Q: How does a binder grip a site where charged and polar helix side chains sit beside a few hydrophobic groups and an exposed stretch of backbone? The target is an archaeal CggR N-terminal DNA binding domain-containing protein, and the binder is a nanobody.

Target sequence: MTENRDPVGSLSEDVELLERHISILKTVRENQPVGLIRLSEMTGIPKHRVRYSLKLLEQQGIIHATPDGATVTDRYDGFMNEISRYIDDLAGKIEELRKLL

Starting nanobody: QVQLVESGGGVVQTGDSLMLSCTVSGHTSRIKNLGWFRQTPRKQREFVAAINWEGDVTIYGNSVKGRFTVSRDNAKNMVYLRMNSLKPEDTAVYFCAVILLLTTPLTRPESYNYWGQGTQVTVSS

Backbone model:
């Protein structure tokens, strides 16, 4: 992965990517098994970005690809809890940044 | 906040075409998706069409597929609904709405954060 040379824009892009992962994960959990085309239609996320998220999530063992579509694994709940804690921590750090301004 | 204003409604004849516009203003940088819904008295709002903010994903309700087209003008914060081959059954108040957080599915009114006030379309026999 290449380094982002814009000192501010990189954070915004990472948050957007995380949002897409969360939206896709929740959509899979609620509609599994579900394929790429239907996921794109339900989320409004272009198919190539849905495919990218599904690939990454499968590599982490959170999603499982089957002939009938994507399903979540038993790691889903743990992963969602991890994300929730990460977001809480990040929000706290961001609020503290205002003190430096 | 985001403000939405629909325009282009009116009275037309069966078989006519009409184009609705949704003008979007305010804090538009967070908008993810825009949807069109319609409502008649005594019925729930019916999903008509949706487009993502980039303009490259579109979806349509079954009752309008092949007749209606949703599109977006990148240079103007405007989204259009082209309605062809209109039928009396298309008579309704048409609303545009936007999603700021990737809530799903695009076909459910509950996924949408901000709504316009609506524009009446009446299709005479």
């Amino acid at each position: 992965m290449t380094e982002n040379r814009d000192p501010v824009g990189s954070l915004s892009e990472d948050v957007e990517l995380l949002e897409r992962h969360i939206s896709i994960l929740k959509t899979v959990r609620e509609n599994q098994p579900v394929g790429l085309i239907r996921l794109s239609e339900m989320t409004g996320i272009p198919k190539h970005r849905v495919r990218y998220s599904l690939k990454l999530l499968e590599q982490q063992g959170i999603i499982h690809a089957t002939p009938d579509g994507a399903t979540v694994t038993d790691r889903y709940d743990g992963f969602m809890n991890e994300i929730s804690r990460y977001i809480d921590d990040l929000a706290g750090k961001i609020e503290e940044l205002r003190k430096l301004l | 906040q985001v403000q939405l204003v629909e325009s282009g409604g009116g009275v037309v004849q069966t078989g006519d075409s009409l184009m609705l516009s949704c003008t979007v203003s305010g804090h538009t940088s967070r908008i993810k998706n825009l949807g069109w819904f319609r409502q008649t008295p005594r019925k729930q709002r019916e999903f008509v069409a949706a487009i993502n903010w980039e303009g490259d994903v579109t979806i349509y309700g079954n009752s309008v597929k092949g007749r209606f087209t949703v599109s977006r003008d990148n240079a103007k914060n405007m989204v259009y609904l082209r309605m062809n081959s209109l039928k009396p059954e298309d008579t309704a108040v048409y609303f545009c709405a936007v999603i700021l957080l990737l809530t799903t599915p695009l076909t459910r009114p509950e996924s949408y954060n901000y709504w316009g006030q609506g524009t009446q379309v009446t299709v005479s026999s």

A: It combines polar bonds with packing. With each chain numbered sequentially, CDR1 reaches target E19 and T43, CDR2 covers target E41, G44 and P46, and CDR3 spans the target's helical stretches around S23 and M42. The structures are computed, and each outcome reflects how a predicted interface is rated, with nothing measured.

Q: What does T104A do in CDR3?

A: It is predicted to improve binding and becomes the baseline. Threonine hydrogen-bonds to target T27 and touches target M42 and T43, whereas alanine keeps only the T43 contact. That bond seems dispensable, and a smaller side chain may let the loop settle better.

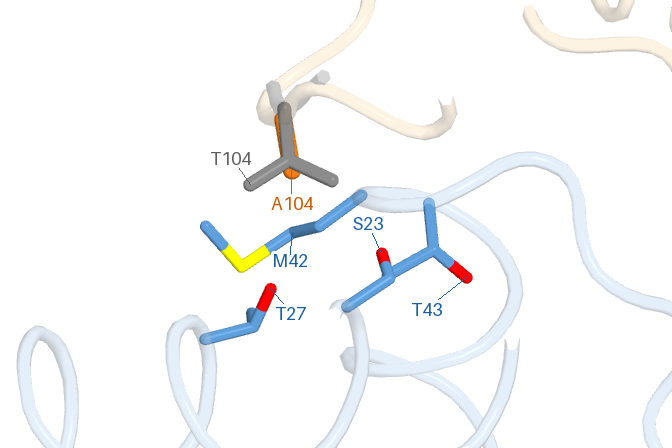
T104A, with the old side chain gray, the new one orange, and target S23, T27, M42 and T43 blue. Here and below, any dashes link polar atoms that lie close in one sampled model; the text goes by what most predictions agree on, which may be fewer bonds.

Q: How about K32T+N33E in CDR1?

A: This candidate scores far below the baseline. Binder K32 forms a salt bridge with target E19, and binder N33 hydrogen-bonds to the target's T43 backbone. The mutant has no reliable placement. Removing a positive charge and adding a negative one near target E19 may be unfavorable, though neither mutation is isolated.

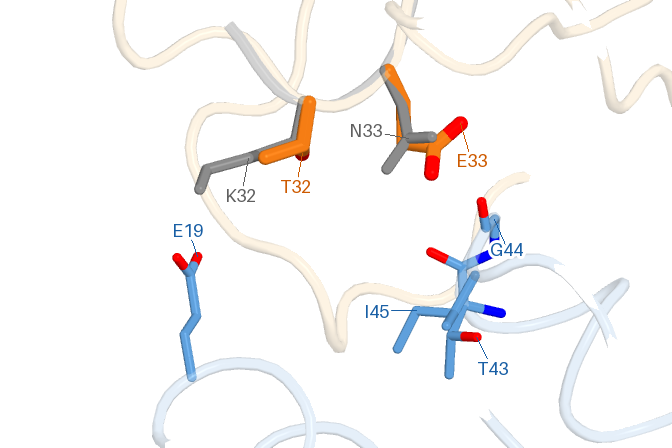
K32T+N33E laid onto the earlier pose, with target E19, T43, G44 and I45.

Q: And V57I+L100I?

A: The pair is predicted to impair binding greatly. Binder V57 rests on target G44 and P46, while binder L100 only grazes target E19. Both mutations preserve hydrophobicity, yet the docking becomes uncertain, suggesting that size or branching matters.

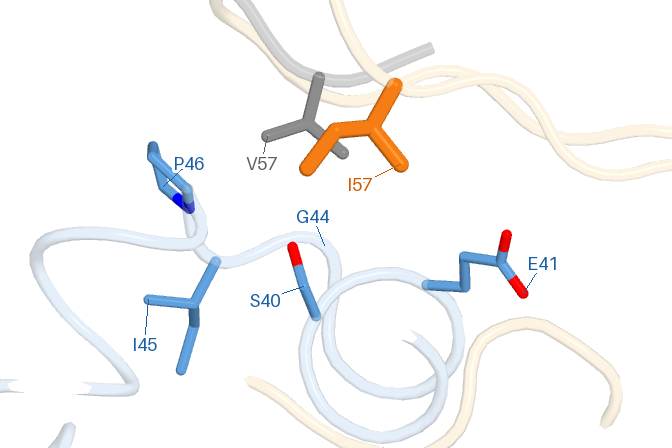
V57I beside target E41, G44 and P46.

Q: What happens with V57N+A104N?

A: It scores well below the baseline, with no dependable binding geometry. Polar amides replace the valine against the target's loop and the alanine against target T43. They may be costly to bury without hydrogen-bond partners.

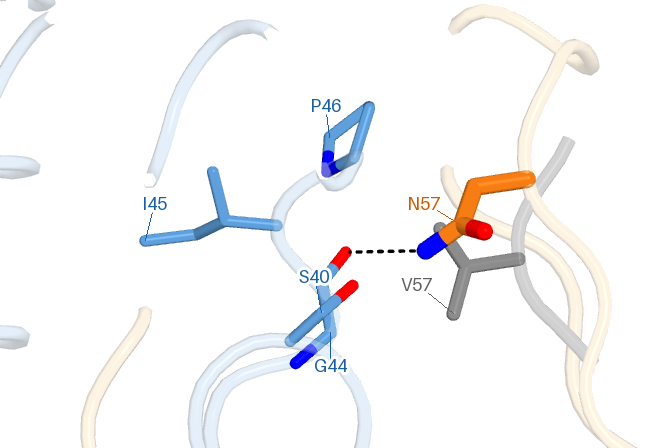
V57N near target S40, G44, I45 and P46.

Q: What about E54N+D56N in CDR2?

A: This is predicted to impair binding sharply. Binder D56 lies against target P46, and binder E54 has no lasting contact. With both acids neutralized, the nanobody cannot be placed confidently. Longer-range attraction might matter, but the contacts do not explain the loss.

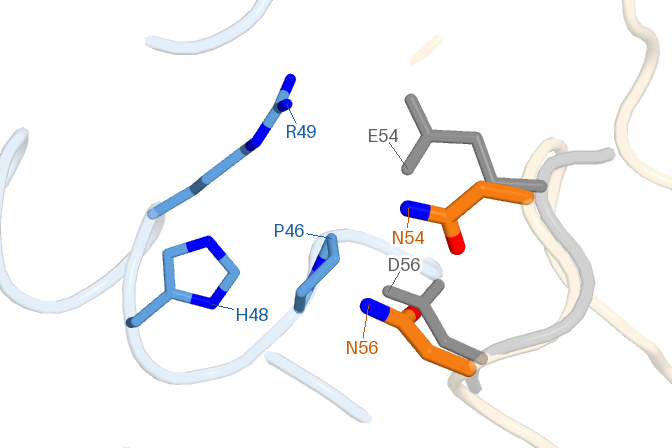
E54N+D56N overlaid on the earlier pose, with target P46, H48 and R49.

Q: How does L102F fare in CDR3?

A: It scores far below the baseline. Leucine nestles among target E19, R20, S23 and I45, and its backbone hydrogen-bonds to E19 and S23. Phenylalanine keeps those neighbors but loses the bond to E19, perhaps because its ring displaces the binder's backbone.

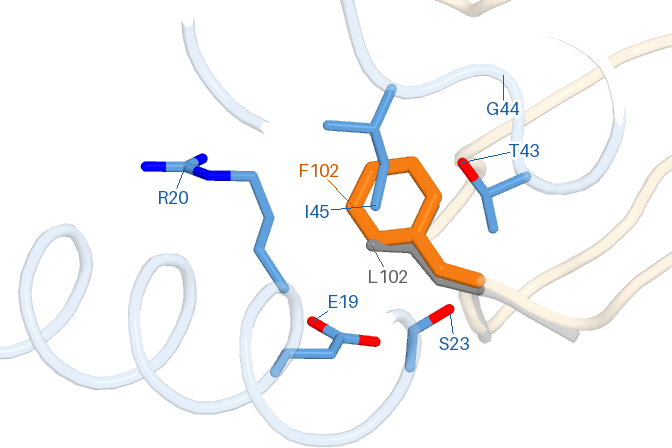
L102F among target E19, R20, S23 and I45.

Q: And L102N?

A: That mutation is predicted to impair binding. Asparagine still touches target E19 and keeps the backbone bond to target S23, but the other packing and the bond to E19 disappear. An amide seems a poor substitute for leucine's hydrocarbon tip.

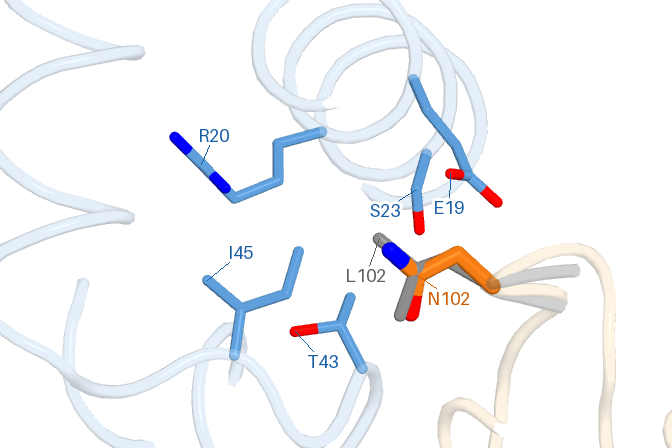
L102N with target E19, R20, S23 and I45.

Q: What comes of D56P+P105V?

A: The candidate falls far below the baseline. Binder D56 and P105 normally meet target P46 and M42, respectively, and no trustworthy arrangement replaces theirs. Proline restricts the backbone, so adding one and removing another could reshape either loop.

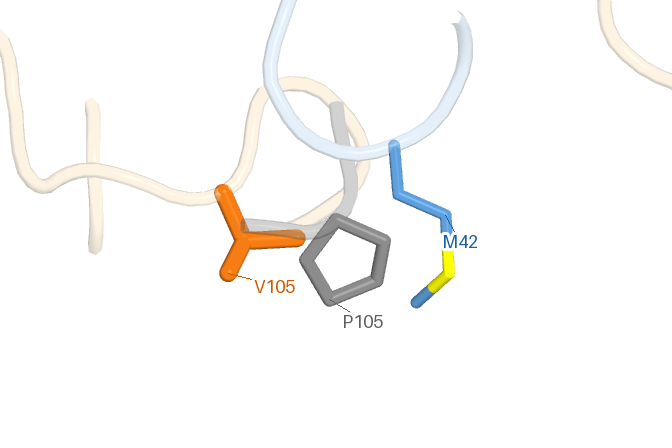
P105V beside target M42.

Q: What does L102K do?

A: It is predicted to impair binding severely, leaving the docking unresolved. Although target E19 offers an opposite charge, leucine also lies against target R20 and I45. Lysine there may face both repulsion and the cost of burying a charge.

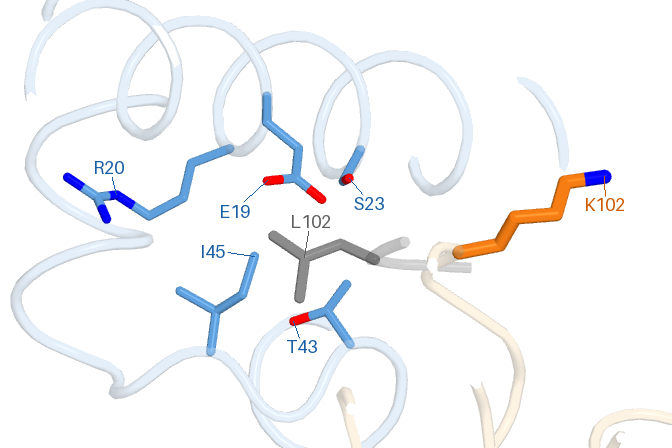
L102K near target E19, R20, S23 and I45.

Q: How about L106N, further along CDR3?

A: It scores below the baseline. The bond between this residue's backbone and that of target M42 survives, and asparagine adds one to the target's E41 backbone. Packing shifts from target T43 and G44 to M42. The extra bond apparently does not repay the loss of leucine's fit.

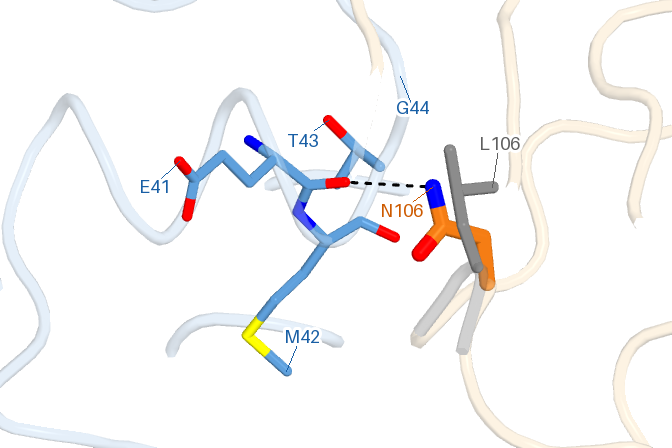
L106N alongside target E41, M42, T43 and G44.

Q: And I59V+L106V?

A: Together they are predicted to impair binding. Binder V59 still touches target E41, and binder V106 keeps the backbone bond to target M42 while packing against M42 and T43. Elsewhere, binder L102 loses its contacts with target E19 and R20, so the shorter side chains may tilt the interface.

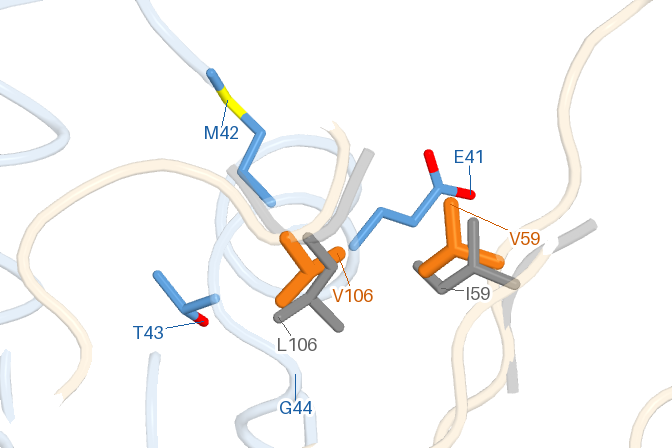
I59V+L106V with target E41, M42, T43 and G44.

Q: What happens with T103R+N113D in CDR3?

A: This candidate scores above the baseline and replaces it, retaining T104A. Neither position holds a steady target contact before or after, so the contacts leave the gain unexplained. An effect on loop shape is possible, and neither mutation can be credited alone.

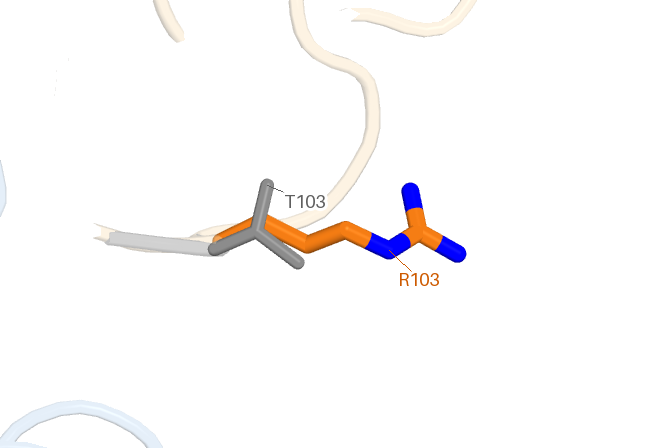
T103R, with no target residue close enough to be drawn.

Q: How does N33D+L102Y compare?

A: It scores far below the new baseline and has no convincing placement. Aspartate cannot donate a side-chain hydrogen bond to the target's T43 backbone as asparagine can, and tyrosine brings a large ring to leucine's niche by target S23. Either could contribute.

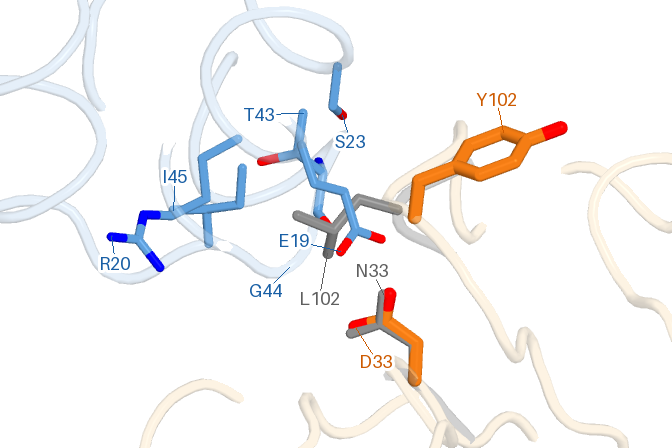
N33D+L102Y laid onto the earlier pose, with target E19, S23, T43 and I45.

Q: What about L102V?

A: Valine is predicted to impair binding. It touches target E19 and S23 but loses both backbone bonds and the packing against target R20 and I45. Binder N33 also loses its bond to target T43. Valine probably reaches too little of this niche.

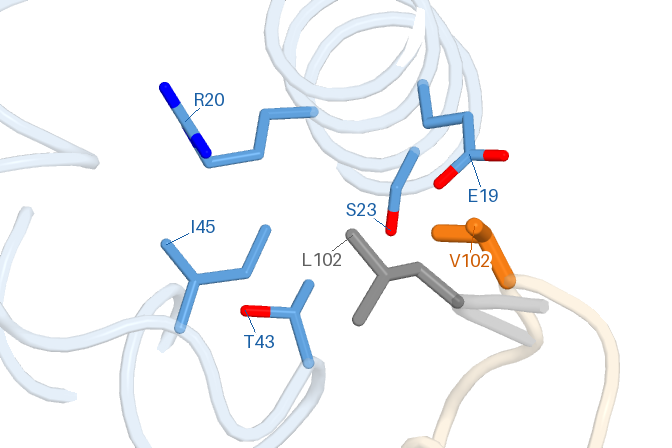
L102V among target E19, R20, S23, T43 and I45.

Q: And L101I, next door?

A: It scores about level with the baseline, which keeps L101. Both side chains merely brush target E19, which may be why moving the branch matters little.

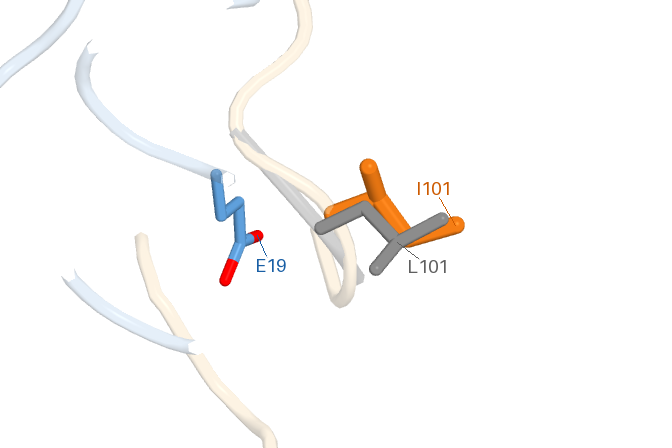
L101I beside target E19.

Q: What does K32R+P105I do?

A: It is predicted to impair binding substantially. Arginine preserves the salt bridge to target E19, and isoleucine still touches target M42, even adding a backbone bond to it. Binder A104 loses its contact with target T43, however. These modest changes hardly explain the drop, though losing proline's rigidity might.

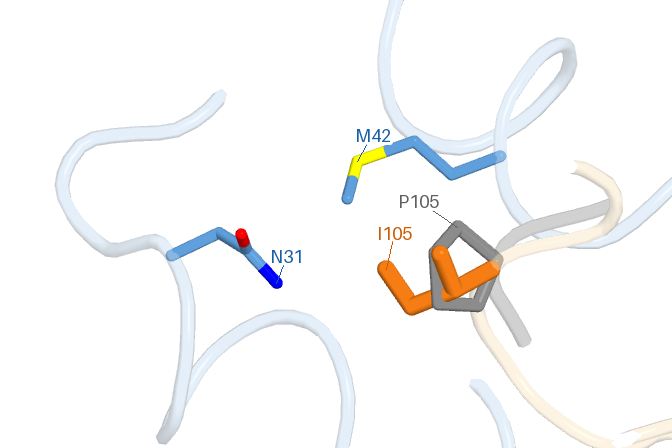
P105I near target N31 and M42.

Q: How about V57R+I59W?

A: The pair scores far below the baseline, and its position on the target is uncertain. Valine against target G44 and P46 and isoleucine against target E41 give way to much larger side chains, which may crowd this face.

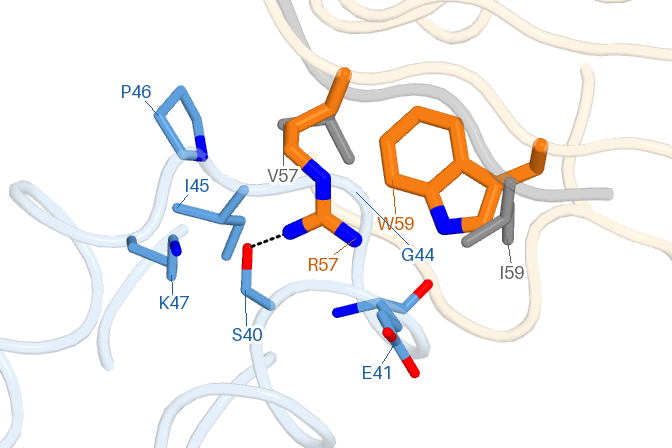
V57R+I59W with target E41, G44, P46 and K47.

Q: And N52F+L101P?

A: This is predicted to impair binding heavily, with no reliable complex emerging. Binder N52 touches target G44 and hydrogen-bonds to its backbone, a bond phenylalanine's ring cannot make. Binder L101 has little contact to lose, but proline could distort CDR3.

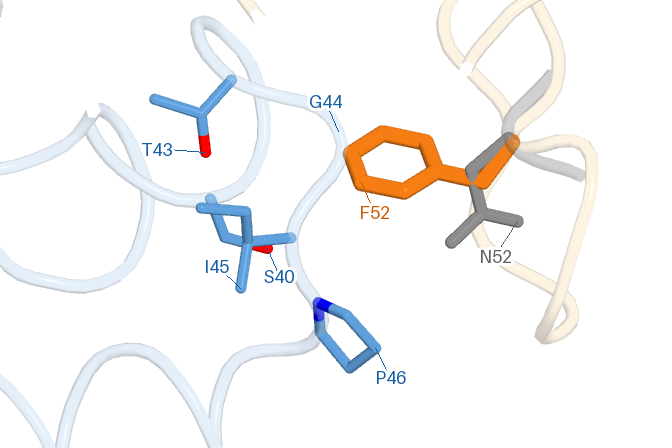
N52F overlaid on the earlier pose, with target S40, T43, G44 and P46.

Q: Which design comes out best overall?

A: The one carrying T103R+T104A+N113D. It scores far above the start, and its predicted interface is moderately confident.

Final nanobody: QVQLVESGGGVVQTGDSLMLSCTVSGHTSRIKNLGWFRQTPRKQREFVAAINWEGDVTIYGNSVKGRFTVSRDNAKNMVYLRMNSLKPEDTAVYFCAVILLLRAPLTRPESYDYWGQGTQVTVSS

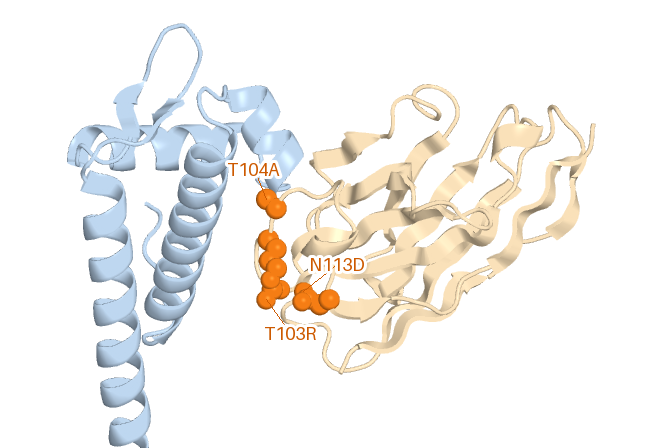
The final complex, with the target pale blue, the binder pale orange, and side chains that differ from the start as orange spheres.

Q: What does this target want from a binder?

A: The predictions favor leucine at binder position 102, packed among target E19, R20, S23 and I45, over the aromatic, shorter, polar and charged alternatives tried. Nearby they favor a small alanine at 104 and leucine at 106, with P105 retained against target M42. Binder R103 and D113 are favored as a pair, without steady target contact.

On the weaker evidence of paired mutations, they also favor keeping binder K32 opposite target E19, binder N33 and N52 as donors to the target's backbone, and the aliphatic V57 and I59 and acidic E54 and D56 in CDR2. They argue against crowding CDR2, adding or removing loop prolines, and trading good packing for an extra hydrogen bond.